# A minibinder against a Flavobacteriaceae META domain-containing protein

The surface covered by the binder combines a hydrophobic helix near the target's N-terminus, a stretch of β-strand, and a neighbouring short helix and loops. The target is a META domain-containing protein from Flavobacteriaceae, and its sequence may represent just one domain.

Target sequence: MKNFITLLVLLMLIISCNDDNESVISATNLNVSSNAFESIRGKWELVSLDSQKMDATIVPPTTVTLEFESDLNEELKFFLGGNASCNQYGGELLKLDNNTIDFVQLYATEALCPEPSWNEFEAVYFSMLFNSTEYSLSSESLTLANDRETLLFTKAKE

Starting design, a 64-residue minibinder: EEEEDEASNLTLEKIKDKNGNEAFALRVRANGRSLLVVLKISEKEFRKRLPEIIEAALAILEAA

Backbone model:
Amino acid sequence: MKNFITLLVLLMLIISCNDDNESVISATNLNVSSNAFESIRGKWELVSLDSQKMDATIVPPTTVTLEFESDLNEELKFFLGGNASCNQYGGELLKLDNNTIDFVQLYATEALCPEPSWNEFEAVYFSMLFNSTEYSLSSESLTLANDRETLLFTKAKE
Amino acid sequence: EEEEDEASNLTLEKIKDKNGNEAFALRVRANGRSLLVVLKISEKEFRKRLPEIIEAALAILEAA
């Protein structure tokens, strides 16, 4: 996972190190519970996506993944990332409590997949991910949701 | 007015998520590759940090 974490750190350095008023606020506006983060930490694989916009039988060329990780040397940095159809993505959490999730940023490469339907799947996935406001855990399942949309993941075997 | 300087290589827009939070979407293209960045930061902070966000996006494209 070295390359993935490296990409996340590059984007984070831009936003964090360029805050010229860092002395005004010693901590960011993060609200991430350590206990909640540990419960979701690790790698997840997408099982289903509740969307009316595309054929539910379309399967991207690789398993769609979502990984939550933090830098052990930067206690205030809580990252996410993974692989979608043909692209990698990453981001940073803004908020995580017992049932709420929110993001400060999300980024993704935009290579075109050979199949247009894989591009559509990916765009829908990114939109649903970024618009998630709630999460829940059940056994080895993670749900990210808002009022209308649901992503279901299962824990990847390590 | 849309200028044709580097518009195809850089696209900026203000959006809202489903919770009504304002966000900024930035597309950076280089060498036939593209990165989409979505950031939930204030407009003042976005304008202030934009050159640095673009540089990082280009670095991510090169590394990816």

All structures and binding outcomes here are computed, and none has been checked by experiment. Each mutant is built on the best design so far, called the working design, and compared with it. Mutations always refer to the binder.

## 1. L39F

Leu39 lies in the binder's third strand. The starting design has no reliably modelled position on the target, so this residue has no assignable contacts. Predicted affinity following L39F turns out lower. The mutant also lacks a dependable pose, leaving no contacts to explain why the bulkier aromatic side chain fares worse. Leu39 stays.

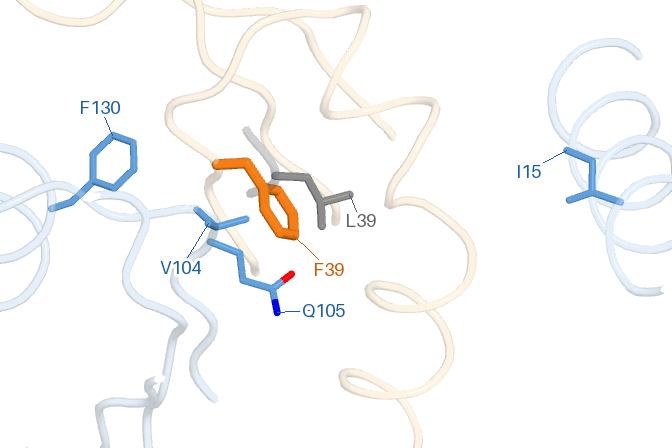
Close-up of L39F, with the old side chain in gray, the new one in orange, and target Ile15, Val104, Gln105 and Phe130 in blue. Here and below, any dashes link polar atoms that lie close in one sampled model; the text follows the consensus of the predictions, so the two can differ.

## 2. R49K

Arg49, in the binder's second helix, likewise has no established partner. In the prediction, R49K seems not to matter for binding. Lysine preserves the positive charge, and the binder's placement remains uncertain. The starting sequence is still the working design.

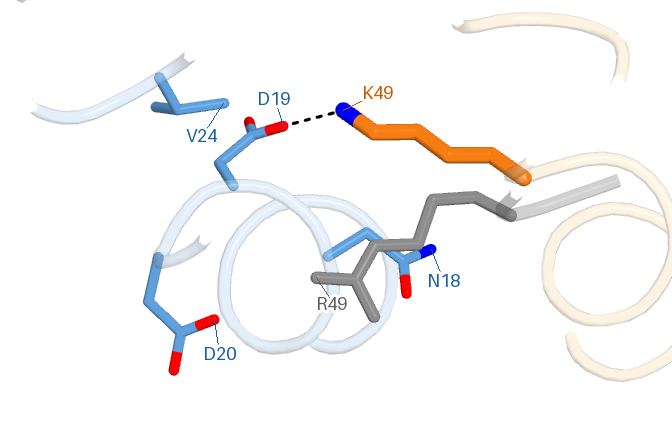
R49K with target Asn18, Asp19, Asp20 and Val24.

## 3. L35Q

This mutation puts a polar amide in place of Leu35, another third-strand residue whose contacts cannot yet be assigned. Put simply, L35Q is expected to make the binder stick less tightly. Losing hydrophobic surface may be the cause, but neither version has a pose trustworthy enough to tell. Leu35 is retained.

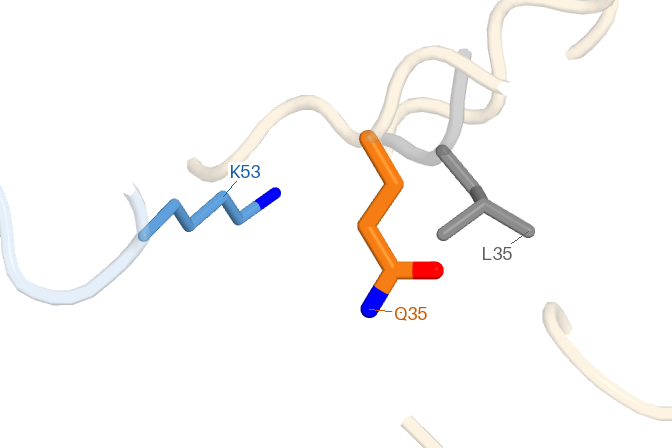
L35Q with target Lys53, the old binder overlaid on the new pose.

## 4. A64V

Ala64 is the binder's last residue, just beyond the second helix, and has no known contact. With A64V, predicted affinity improves greatly. A credible pose emerges, in which Val64 rests against Leu7 in the target's N-terminal helix. The larger nonpolar side chain may help the model settle on this arrangement, though so small a contact hardly explains the whole gain. A64V enters the working design.

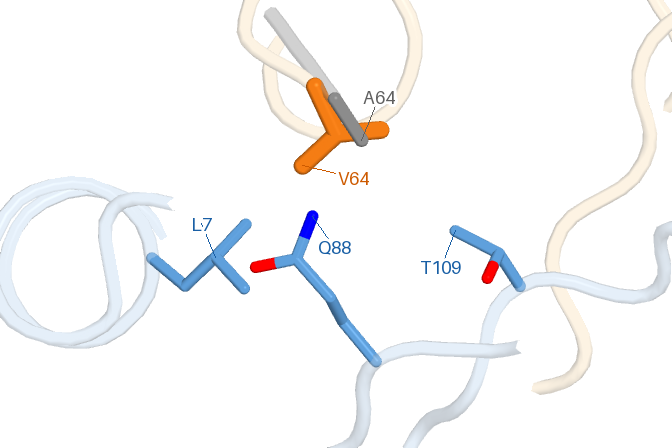
A64V with target Leu7, Gln88 and Thr109.

## 5. A56Q

Ala56, in the second helix, sits against target Leu13 and Ile14. As a result of A56Q, computed affinity increases. Gln56 contacts target Ile15 instead, while binder Ile60 loses touch with target Leu10. A longer side chain with a polar tip may suit this spot, lying along hydrophobic residues while leaving its end free for water or a polar partner. A56Q is carried forward.

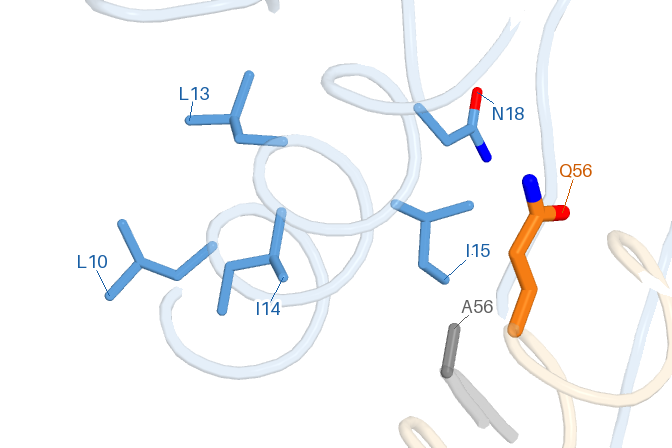
A56Q with target Leu10, Leu13, Ile14, Ile15 and Asn18.

## 6. L36E

Leu36, in the third strand, forms a backbone hydrogen bond with target Ala108 and leans on target Glu110. Modelled affinity following L36E turns out lower. Both contacts survive, but the new carboxylate sits close to that of Glu110, so repulsion is the likely cost. The pose shifts, and a new salt bridge from binder Arg49 to target Glu92 is not enough to compensate. Leu36 stays.

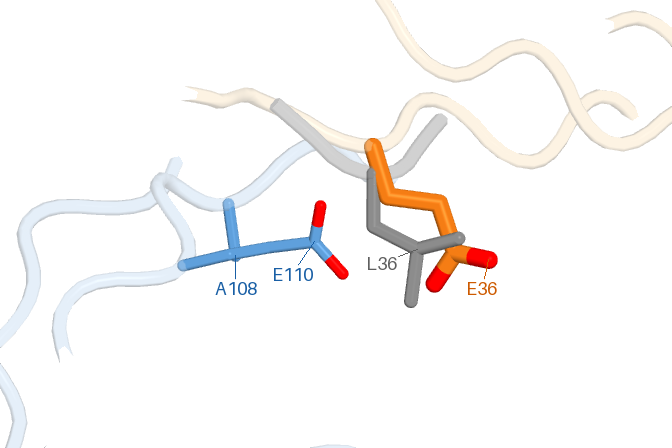
L36E with target Ala108 and Glu110.

## 7. V64A

Val64, which now contacts target Phe4, is returned to alanine. This reversal seems not to matter for predicted binding. The binder repositions, and Ala64 only grazes target Thr109. Valine's earlier benefit therefore appears to depend on context: with Gln56 present, the interface may no longer need it. The working design keeps Val64.

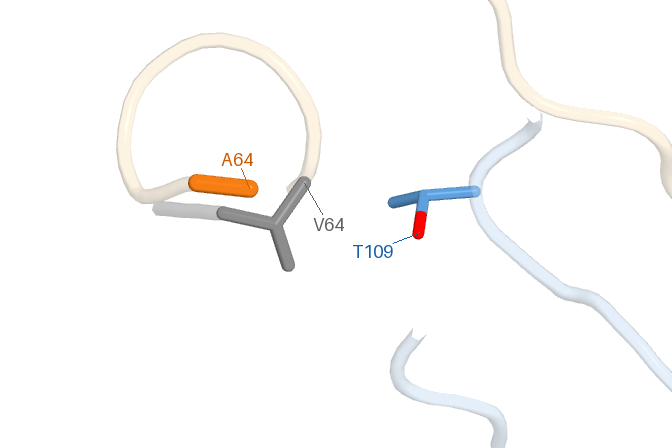
V64A with target Thr109, the old binder overlaid on the new pose.

## 8. N19R

Asn19 sits in the loop after the binder's first strand and makes no lasting contact with the target. Put simply, N19R is predicted to make the binder stick more tightly. Arg19 forms a salt bridge with target Asp102, lies against target Thr133 and hydrogen-bonds to its backbone. Binder Ile15 and Asp17 also come to rest on target Phe130, although Asp17 ends up near the like-charged Asp102.

Arginine's reach and positive charge probably let the loop engage an acidic site that asparagine leaves unused. N19R joins the working design.

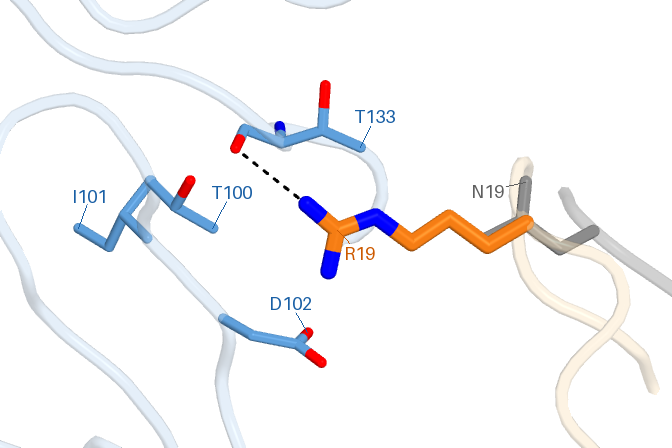
N19R with target Thr100, Ile101, Asp102 and Thr133.

## 9. D17I

Asp17, in the first strand, touches target Phe130 and lies near the negative charge of target Asp102. With the hydrophobic replacement D17I, predicted affinity worsens. The pose shifts, and Ile17 only brushes target Phe130 and Asn131. Binder Ile15 comes away from Phe130 and Arg19 no longer lies against target Thr133, while binder Ser34 gains contact with target Glu110. Aspartate may help position this part of the binder, a benefit outweighing its nearness to another acid. Asp17 stays.

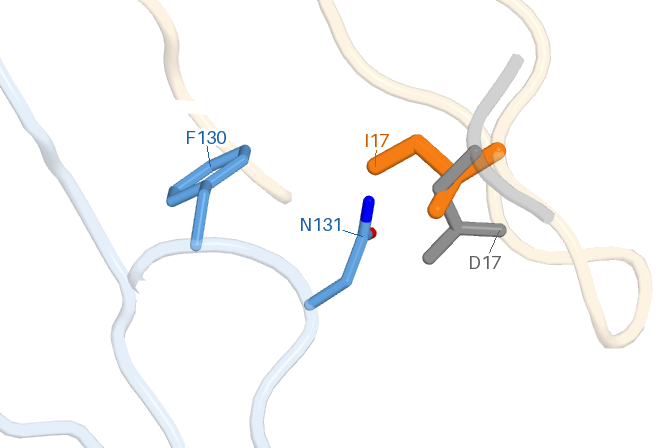
D17I with target Phe130 and Asn131, the old binder overlaid on the new pose.

## 10. Q56Y

Gln56, which rests on target Ile15, is exchanged for an aromatic residue. After Q56Y, computed affinity holds. Tyr56 contacts target Val24 instead, apparently trading one hydrophobic partner for another. Like glutamine, tyrosine is long and ends in a polar group, which may be why it is tolerated. Gln56 remains.

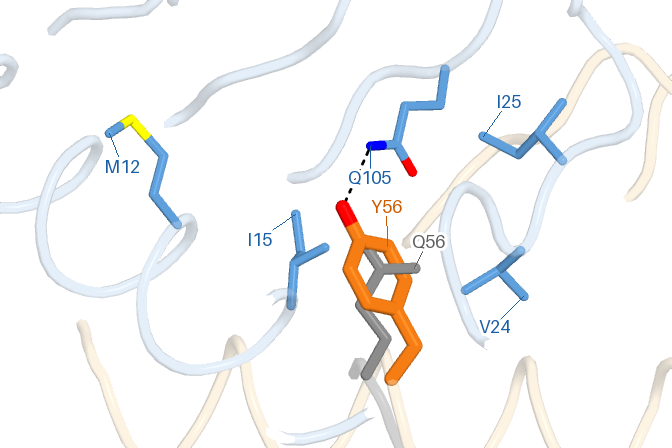
Q56Y with target Met12, Ile15, Val24, Ile25 and Gln105.

## 11. R49K

R49K is tried again, now in a design where Arg49 lightly touches target Val24. Predicted affinity turns out essentially unchanged. Lys49 makes a hydrogen bond to the backbone of Val24, but at this apparently peripheral site the bond may be worth little more than one to water. Arg49 is kept.

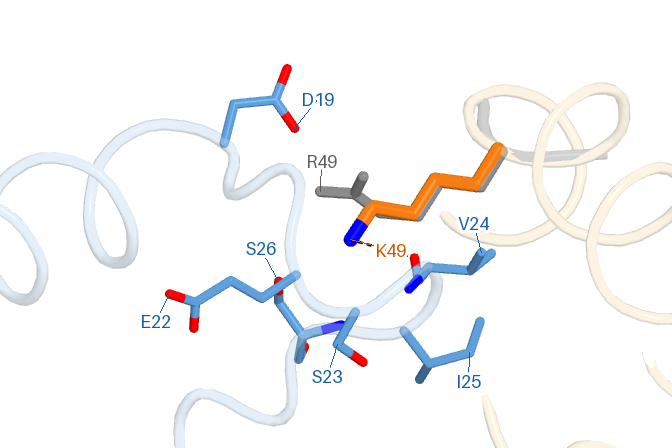
R49K with target Asp19, Glu22, Ser23, Val24, Ile25 and Ser26.

## 12. I53L

Ile53, in the second helix, has no persistent target contact. I53L seems to make no difference to modelled binding. Leu53 does not engage the target either, and the two isomers probably serve equally well within the binder. The working design is unchanged.

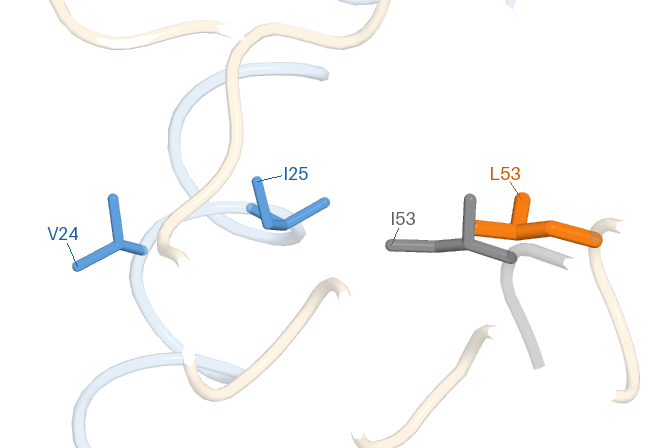
I53L with target Val24 and Ile25.

## 13. D17H

Histidine replaces Asp17, putting a polar ring at the position that contacts target Phe130 near Asp102. Put simply, D17H is expected to loosen the binder's hold. As with isoleucine, the pose moves, the new residue merely skims target Phe130 and Asn131, and binder Ile15 loses Phe130. Restoring polarity is thus not enough, which suggests a role for aspartate's particular shape or charge. Asp17 is retained.

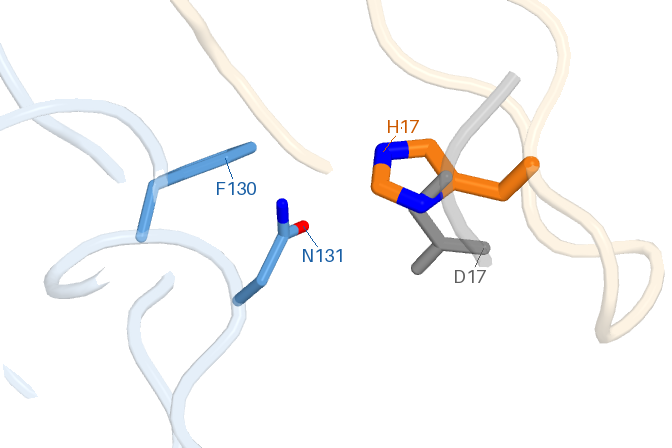
D17H with target Phe130 and Asn131, the old binder overlaid on the new pose.

## 14. A63M

Ala63, at the end of the second helix, makes only glancing contact with target Leu7. With A63M, predicted affinity is maintained. Met63 settles against target Leu7 and Leu11, but binder Lys40 loses its hydrogen bond to the backbone of target Phe130. The gain and loss may cancel, or extra packing here may simply count for little. Ala63 stays.

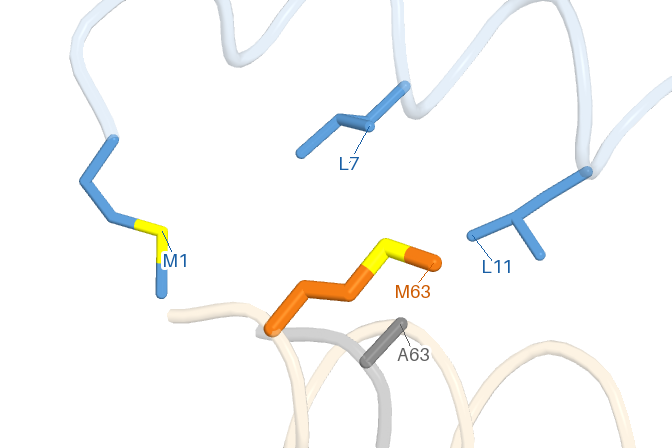
A63M with target Met1, Leu7 and Leu11.

## 15. Q56I

Gln56, the neighbour of target Ile15, is changed to a β-branched hydrophobic residue. As a result of Q56I, computed affinity decreases. Ile56 sits against target Leu13 and Ile14, as alanine did, and binder Val64 regains target Leu7. However, binder Leu35 loses target Tyr107, and Lys40 loses its hydrogen bond to the Phe130 backbone.

Glutamine and tyrosine outdo the shorter, wholly nonpolar residues here, perhaps because they let the helix sit without disturbing the strand contacts. Gln56 is kept.

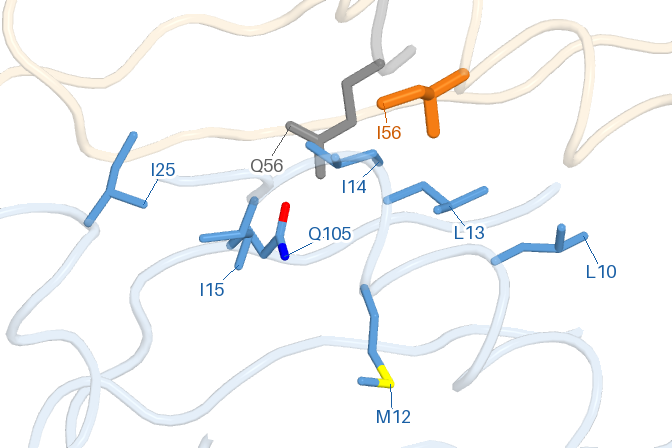
Q56I with target Leu13, Ile14, Ile15 and Gln105 among the residues drawn.

## 16. V37M

Val37, in the third strand, lies against target Gln105 and Tyr107. In the prediction, V37M seems to help binding. Met37 keeps the same partners, and binder Ile15 loses its contact with target Phe130, so the contacts alone do not explain the gain. A longer, flexible side chain may fit more snugly against the tyrosine ring. V37M is carried forward.

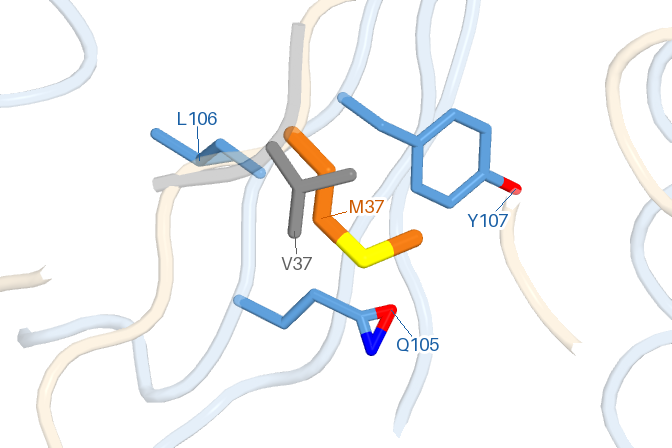
V37M with target Gln105, Leu106 and Tyr107.

## 17. D17S

Asp17, still against target Phe130 and near Asp102, becomes a small, uncharged serine. Put simply, D17S is predicted to make the binder stick less tightly. Ser17 has no stable target contact, and binder Lys18 loses both its backbone hydrogen bond and its packing with target Asn131. The pose shifts, bringing binder Ser34 against target Glu110.

Since a small replacement also does worse, excess bulk cannot be the whole explanation at this position. Aspartate may organize the adjoining loop, and it stays.

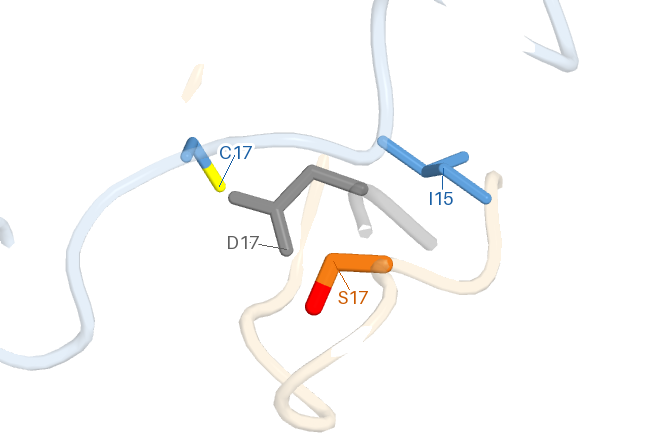
D17S with target Ile15 and Cys17, the old binder overlaid on the new pose.

## 18. E1S

Glu1 begins the binder's acidic N-terminal tail and has no regular partner on the target. With E1S, predicted affinity is maintained. The pose shifts, but Ser1 also stays clear of the target, so this terminal charge probably contributes little. The mutation is not adopted.

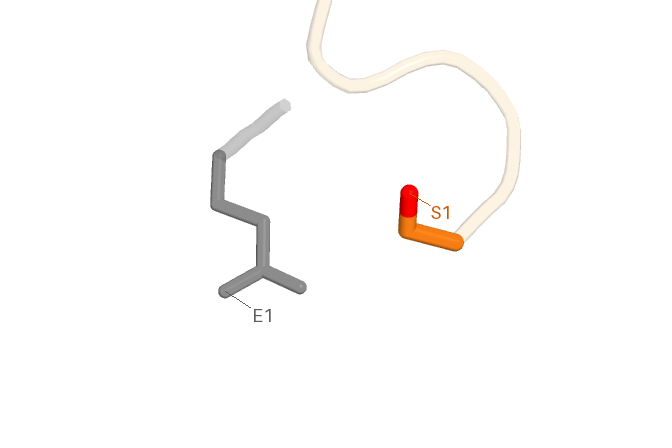
E1S with the old binder overlaid on the new pose and no target residue near enough to draw.

## The best design

The best design is the working design from mutant 16, N19R/V37M/A56Q/A64V. Its predicted binding is far better than that of the starting design, and its interface is modelled with confidence.

Final sequence: EEEEDEASNLTLEKIKDKRGNEAFALRVRANGRSLLMVLKISEKEFRKRLPEIIEQALAILEAV

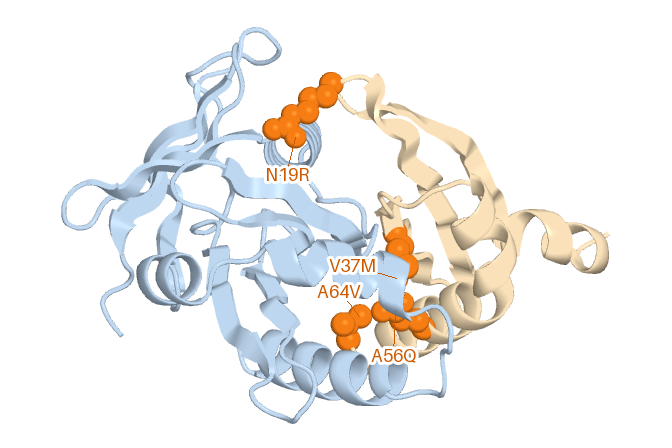
The whole final complex, with the target in pale blue, the binder in pale orange and the mutated side chains as orange spheres.

## What the target wants from a binder

The predictions favor a strand paired with the target's own. Binder Ser34, Leu36, Val38 and Lys40 form backbone hydrogen bonds with target Glu110, Ala108, Leu106 and Val104, respectively. Nonpolar side chains accompany this pairing: Leu35 and Met37 cover target Tyr107, with methionine preferred to valine at 37, and Val38 meets target Phe130.

Positive side chains suit the surrounding acids. Binder Arg19 and Lys40 form salt bridges with target Asp102, Lys18 with Glu149, and Arg27 with Glu110, although only Arg19 is tested by mutation. The exception is binder Asp17, which rests on Phe130 and is favored over isoleucine, histidine and serine despite the nearby Asp102.

Against the target's N-terminal helix, binder Ala59, Ile60 and Val64 supply nonpolar contacts, though valine's advantage depends on the background. Position 56 favors a long side chain with a polar end, and in the final model Gln56 touches target Ile14 and hydrogen-bonds to target Gln105.

The predictions argue against an acid at binder position 36, isoleucine at 56 and the tested replacements of Asp17. Glutamine at 35 and phenylalanine at 39 also fare worse, but only in designs with uncertain poses. The changes tried at 1, 49, 53 and 63 offer no predicted gain.